The target was a bacterial GAF domain-containing protein.

Target sequence: MFQAMPYDGTRSERFEAVLAQLGALMKDEPNPIANLANAAALLKFSLTDTNWAGFYLYDGNELVLGPFQGMPACIRIPIGRGVCGTAANERRTLVVDDVHAFPGHIACDAASNSEIVVPLIKDGQLLGVLDVDSPLKHRFSDEERRFLERFAAMVSEVL

Starting minibinder sequence: DLDDFSKKLSDEEADKLFKKLAKLYKEAREKGDKKAKSKYFHMLIDIAVDHKMLKEFIRAIFA

Co-folded model of the target and the binder:
């Protein structure tokens, strides 16, 4: 039985604990929907001052809403549009300190002020994106970026 | 992600080092050596990401 535990210690130690918990949740579960649902819940629980954490999945044409925690969101996002579509198109992490300054921002939740989007890539193939929003500006540091890139790489492996 | 030690390794070097670190990680975990465990954990995941060994990493942290 998984039990969420408070994380103590340095930020690095806390992120290590979260990555270990993700591994434990996914270790023997082959179903990608179950793994993404648990992954989204783990992110939302583990990152303070966030209003949305979840996934969009690439269906061969566009990004489609996957498992998440937060308020209802945009269901479909064209490749190249918004932060998520741009990160998918460019196949790189985007850290957006102020979403209202991002050209072409798609405002799925009016409470969001900053956002990080990490592409999910396996064997050179785009699978989707990991997306986390915050009501604070400048919420996502380089340390969070590195953590989320590792998190996304682990999730991508089980899709 | 720039200049990480793991990116400088060949795939063969990474595989050999990963296997050594996985054993050391398991020993540190069993001994309750939190400092060594954390060090090996971070080295293992860096290698796993850079050398496509994430399935091995997931298994190693629970071996």
């Amino acid at each position: 039985m998984f039990q969420a535990m408070p994380y103590d210690g340095t930020r690095s130690e806390r992120f290590e604990a979260v990555l270990a918990q993700l591994g434990a949740l996914m270790k023997d579960e082959p179903n990608p929907i179950a793994n993404l649902a648990n992954a989204a819940a783990l992110l939302k629980f583990s990152l303070t001052d966030t209003n949305w954490a979840g996934f969009y999945l690439y269906d061969g044409n566009e990004l489609v809403l996957g498992p998440f925690q937060g308020m209802p969101a945009c269901i479909r996002i064209p490749i190249g549009r918004g932060v998520c579509g741009t990160a998918a198109n460019e196949r790189r992490t985007l850290v957006v300190d102020d979403v209202h300054a991002f050209p072409g921002h798609i405002a799925c939740d009016a409470a969001s002020n900053s956002e990080i989007v990490v592409p999910l890539i396996k064997d050179g193939q785009l699978l989707g994106v990991l997306d986390v929003d915050s009501p604070l500006k400048h919420r996502f540091s380089d340390e969070e970026r590195r953590f989320l890139e590792r998190f996304a790489a682990m999730v991508s492996e089980v899709l | 992600d720039l200049d990480d030690f793991s990116k400088k390794l060949s795939d063969e070097e990474a595989d050999k080092l990963f296997k050594k670190l996985a054993k050391l990680y398991k020993e540190a975990r069993e001994k309750g050596d939190k400092k060594a465990k954390s060090k090996y954990f971070h080295m293992l995941i860096d290698i796993a990401v850079d050398h496509k060994m994430l399935k091995e990493f997931i298994r190693a942290i629970f071996a």

All structures and effects on binding described here were computed with a model, not measured.

Mutant 1 combined F41L in helix 2 of the binder with L54M in helix 3, and was less likely to bind than the starting design, by the model. Neither sequence could be placed reliably on the target, so there were no contacts to explain the difference. The starting sequence remained the working design.

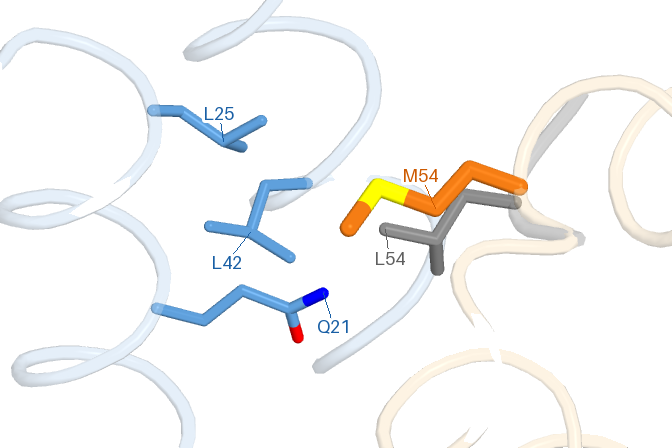
L54M near target Q21, L25 and L42, with the old binder laid onto the new pose; the old side chain is gray, the new one orange and the target residues blue. Only one of the repeated predictions is pictured each time, with dashes for its possible hydrogen bonds; the text goes by what most predictions agree on, which may be fewer bonds.

Mutant 2 carried L54I alone, and predicted affinity increased. The binder now took up a defined position, with I54 resting against target M154 and E157. Leucine and isoleucine are equal in size and similarly hydrophobic, but isoleucine branches closer to the backbone, so its shape may have suited this helical surface better. L54I was carried forward.

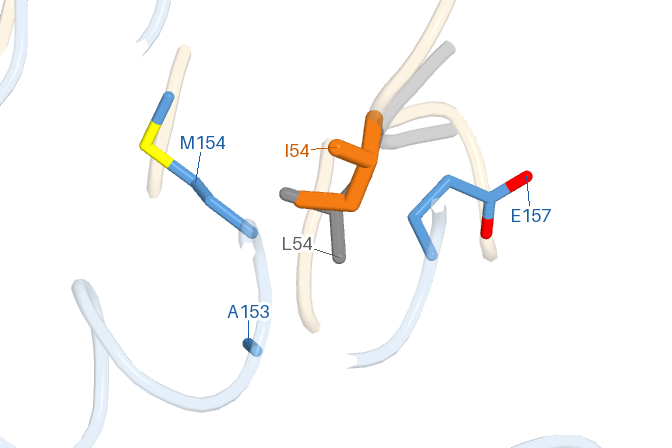
L54I beside target A153, M154 and E157.

Mutant 3 introduced D46Y, K55Y and F62Y, and was expected to be a much weaker binder. In the working design, D46 on helix 2 formed a salt bridge with target R150. On helix 3, K55 lay against target E157, and F62 covered target G23, A24 and K27. With the three tyrosines, the model no longer found a dependable binding mode. A lost charge pair and added bulk were both plausible causes, but no single substitution could be blamed, and none was kept.

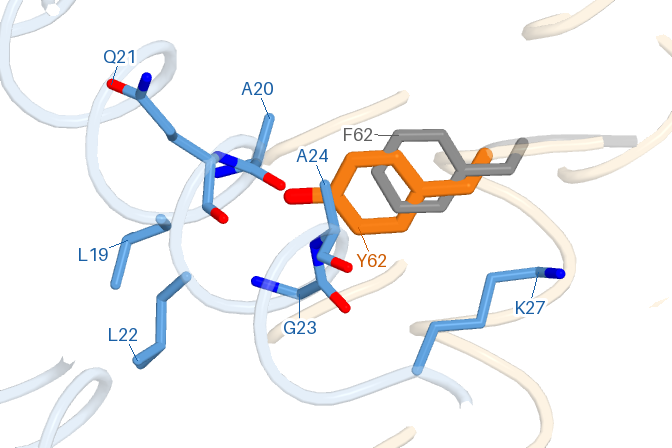
F62Y near target A20, G23, A24 and K27, with the mutant laid onto the earlier design's pose.

Mutant 4 paired K34R with H42Y, both in helix 2, and predicted affinity rose sharply. K34 had made no lasting contact, whereas R34 formed a salt bridge with target E13. H42 had been hydrogen-bonded to target R150. Y42 instead bonded to the backbone of target S12 and E16 while lying against E16 and R150, probably because its longer reach let the ring and hydroxyl engage at once. Binder K37 also gained a salt bridge with target E16, so two basic side chains now faced this acidic patch. Both substitutions entered the working design, although this mutant could not separate their contributions.

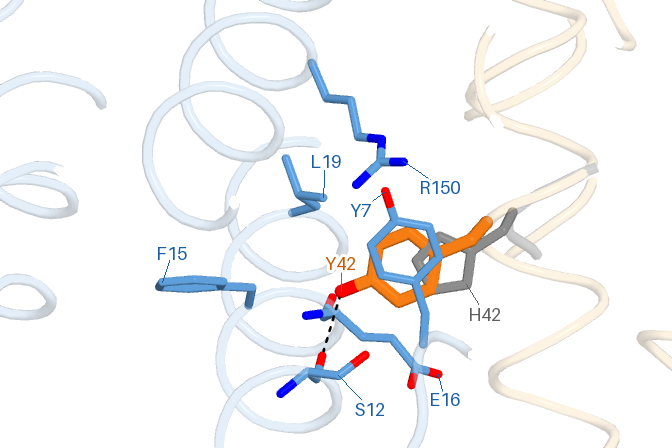
H42Y among target S12, F15, E16, L19 and R150.

Mutant 5, K52E, left predicted affinity essentially unchanged. K52, in the loop between binder helices 2 and 3, had only grazed target D123, and E52 put a negative charge near that aspartate. Both residues sat in loops and may have had enough freedom to ease the repulsion. The working design kept K52.

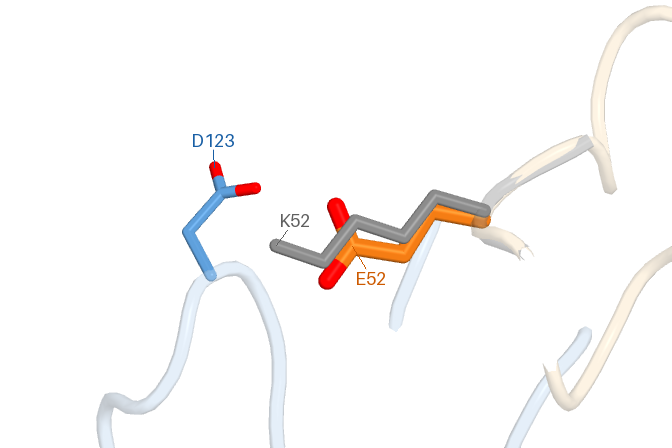
K52E next to target D123.

Mutant 6 carried D3E, F5W and F62A, a combination computed to be favorable. Positions 3 and 5, in the binder's N-terminal loop, had no consistent target contact before or after. F62 had lain over target G23 and A24, while the much smaller A62 met target K27, and binder Y42 gained packing against target S12. Removing the ring may have let the helices settle differently, but an indirect effect of the loop substitutions could not be excluded. All three were carried forward.

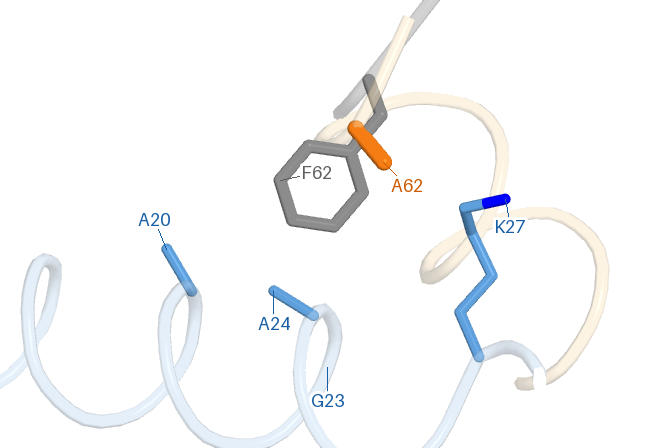
F62A opposite target A20, G23, A24 and K27.

Mutant 7, with L44A and I45L in helix 2, was about as likely to bind as the working design, by the model. Position 44 did not engage the target with either side chain, and L45 contacted target R150 and M154 just as I45 had. Elsewhere, binder R59 gained a salt bridge with target D28 but also came up against the like-charged target K27. Binder Y42 lost its packing against target S12, and binder I58 lost touch with target M154. These gains and losses may have cancelled out, and neither substitution was kept.

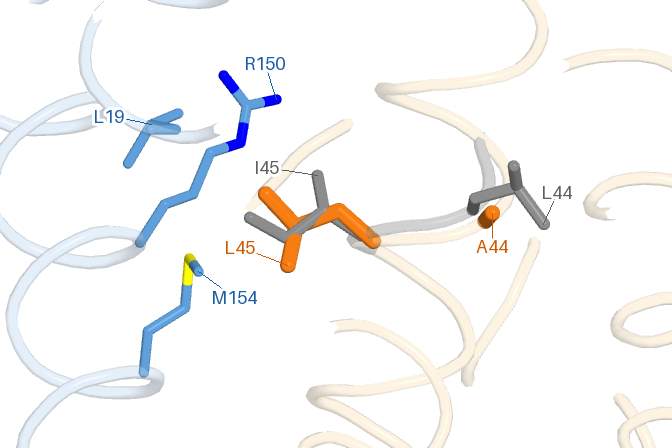
I45L and L44A with target L19, R150 and M154.

Mutant 8 combined Y42S with I45L, and was expected to reduce affinity greatly. S42 retained none of the tyrosine's backbone hydrogen bonds or packing. L45 touched target R150 but not M154, and binder V49 lost contact with target A153. Because I45L had been tolerated in mutant 7, the likelier cause was that serine was too short to fill the tyrosine's place, although the pair did not isolate it. The working design was unchanged.

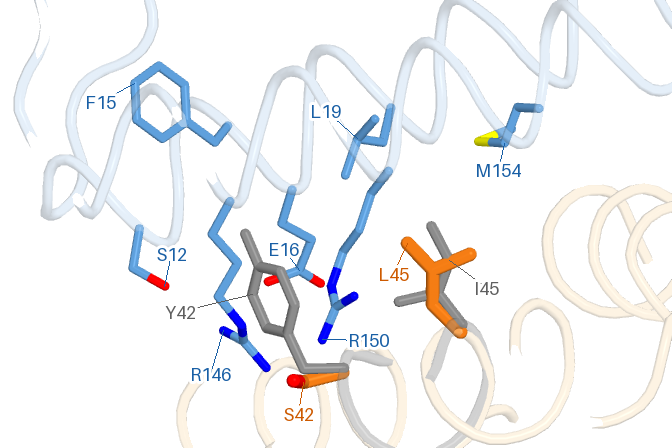
Y42S and I45L with target S12, E16, L19, R150 and M154.

Mutant 9 made I54L and A62N in helix 3, and predicted affinity decreased. L54 still met target E157 but touched A153 in place of M154. N62 kept the contact with target K27 and added A24. Other parts of the interface loosened: binder V49 and I58 parted from target A153 and M154, respectively, and a salt bridge that binder K52 had by then formed with target D123 was lost. The result agreed with the preference for isoleucine seen in mutant 2, though A62N may also have contributed. Both were dropped.

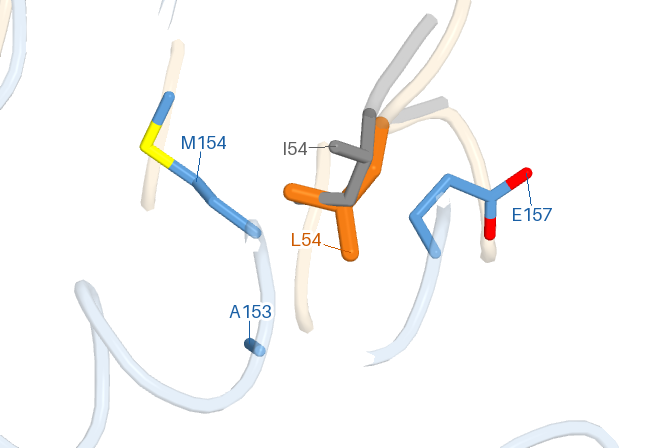
I54L beside target A153, M154 and E157.

Mutant 10 contained F41D, I45L and F57M, and was computed to be strongly unfavorable. In the working design, F41 lay against target E16 and L19, I45 against target R150 and M154, and F57 against target M154. The mutant could not be positioned with any certainty. An aspartate at 41 would remove a broad nonpolar surface and put a negative charge beside target E16. That was a plausible explanation, but its effect could not be separated from the other two substitutions. None was carried forward.

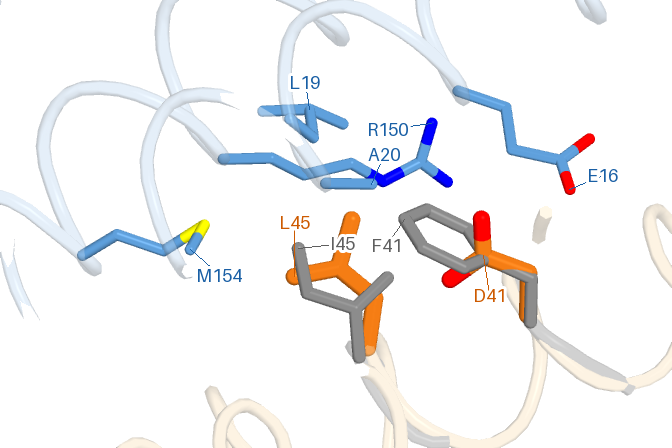
I45L and F41D near target E16, L19, A20, R150 and M154, with the mutant laid onto the earlier design's pose.

Mutant 11 brought together R34K, I45W and I54F, and was far less likely to bind, by the model. R34 had paired with target E13, and both isoleucines had rested against target M154. No reliable complex emerged after the substitutions. Two large aromatic side chains may have crowded the space around M154, and the return to lysine may have cost the salt bridge. The working design stayed as it was.

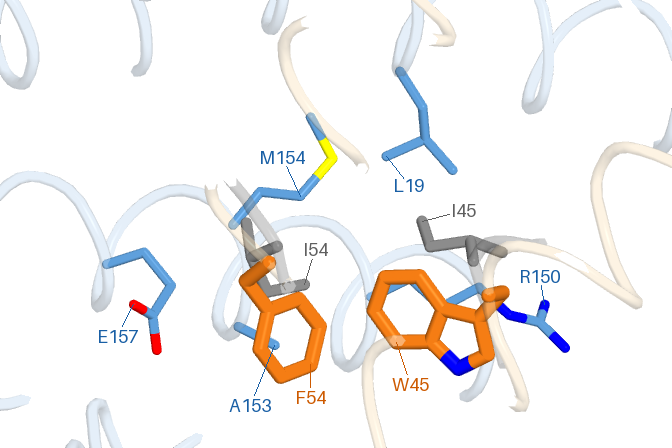
I45W and I54F with target L19, R150, A153, M154 and E157.

Mutant 12, D1Q, was computed to be neutral. Neither side chain at the binder's N-terminus held a persistent contact with the target, which was consistent with the charge there mattering little. D1 was retained.

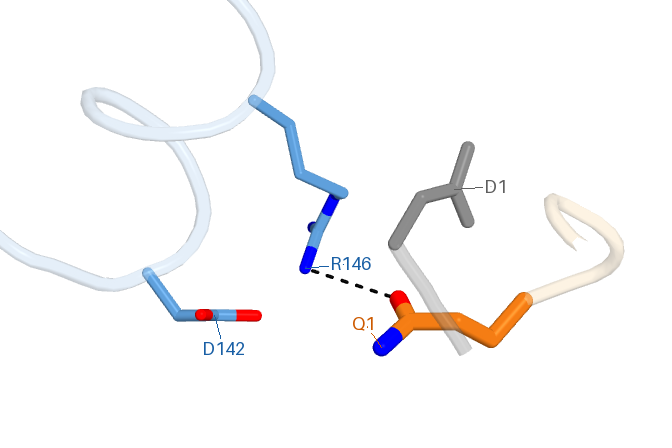
D1Q with target D142 and R146, with the old binder laid onto the new pose.

Mutant 13 placed I58R in helix 3, and was expected to be a weaker binder. I58 had nestled against target G23, K27 and M154. R58 instead made a hydrogen bond to the backbone of target M26 and a salt bridge with target E157. Binder I45 gained contact with target L19, while binder A62 lost target K27. The new polar bonds apparently did not repay the lost nonpolar packing and the cost of stripping water from a charged group. I58 stayed.

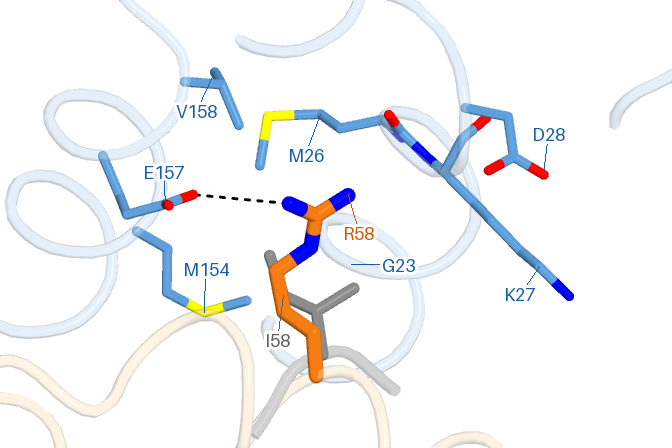
I58R among target G23, M26, K27, M154 and E157.

Mutant 14 changed helix 2 with K37Y, Y42W and V49M, and predicted affinity fell. Y37 only brushed target E16, where K37 had formed a salt bridge. W42 lay against target F15, E16 and L19 but lacked the tyrosine's backbone hydrogen bonds, and M49 reached target R150 as well as A153. Binder I45, K52 and I61 also lost their respective contacts with target M154, D123 and A20. Larger side chains seemed a poor exchange for specific polar bonds, though the individual effects were unresolved. The set was discarded.

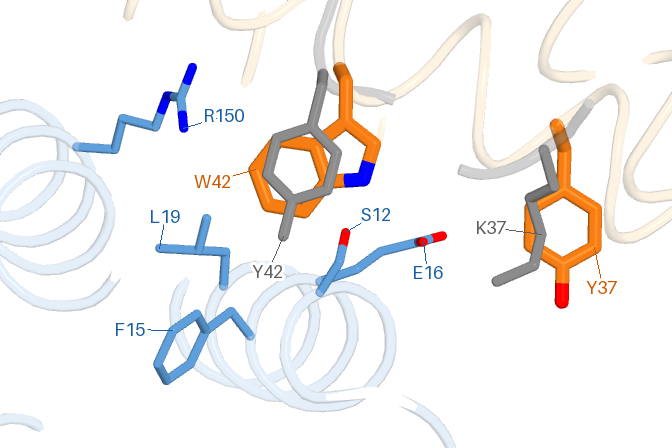
Y42W and K37Y with target S12, F15, E16, L19 and R150.

Mutant 15 was the single reversion Y42H, and it was expected to reduce affinity markedly. H42 still made hydrogen bonds to target S12 and E16, but the tyrosine's bonds to their backbone were gone, and its packing was limited to E16. Binder I45 and I58 both lost target M154, and binder V49 lost target A153. This isolated the tyrosine as a major contributor to predicted binding. Taken with the serine and tryptophan mutants, it suggested that the site favored a ring tipped with a hydroxyl, which may also have helped seat the neighboring hydrophobic residues. Y42 was kept.

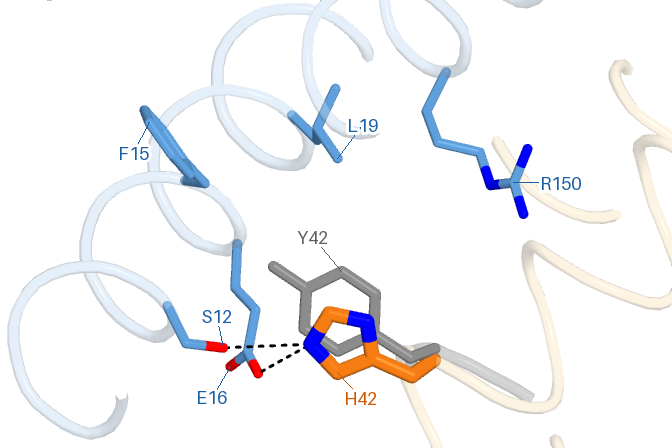
Y42H among target S12, F15, E16, L19 and R150.

Mutant 16 combined D4G with V49I, and was expected to enhance affinity. Position 4, in the binder's N-terminal loop, made no stable target contact in either form. On helix 2, V49 had touched only target A153, whereas I49, larger by one carbon, also reached target R150. The extra packing was a reasonable explanation, although a more flexible loop might have helped too. Both substitutions were kept.

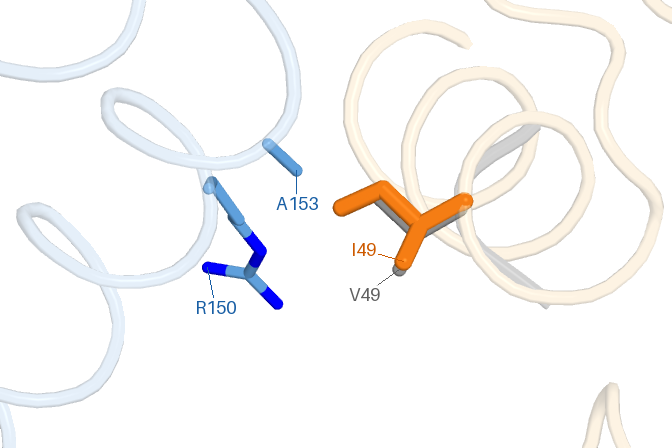
V49I beside target R150 and A153.

Mutant 16 was the best design overall and was predicted to be a far stronger binder than the start, with a confidently modelled interface. It carried D3E, D4G, F5W, K34R, H42Y, V49I, L54I and F62A.

Final sequence: DLEGWSKKLSDEEADKLFKKLAKLYKEAREKGDRKAKSKYFYMLIDIAIDHKMIKEFIRAIAA

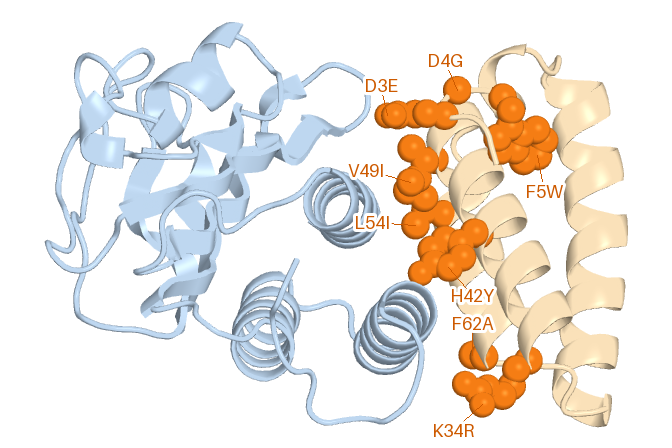
The whole final complex, with the target in pale blue, the binder in pale orange and the side chains that differ from the start as orange spheres.

The predictions favored a binder that laid two helices across the target's helical stretches S12 to K27 and R145 to E157, with a closely fitted nonpolar center. Binder I45, I54, F57 and I58 gathered around target M154, and I49 extended that patch to target R150 and A153. Binder F41 and I61 covered the area around target L19 and A20, and a small alanine sufficed at position 62, against target K27. The best-supported choices, each tested alone, were tyrosine at 42, for its backbone hydrogen bonds and ring packing, and isoleucine at 54 and 58.

Around that center, the favored design offered complementary polar groups: binder R34 to target E13, binder K37 and S38 to target E16, and binder D46 to target R150. Binder K52 paired with target D123, though an earlier charge reversal there had made little difference. Binder E3 reached target R145 in the final model but also lay near the like-charged E149, so its value was uncertain.

The predictions disfavored replacing Y42 and putting arginine into the nonpolar site at 58. On the weaker evidence of combined substitutions, they also argued against an acidic residue at 41, bulky aromatics at 45 and 54, and giving up the salt bridges made by binder positions 34, 37 and 46.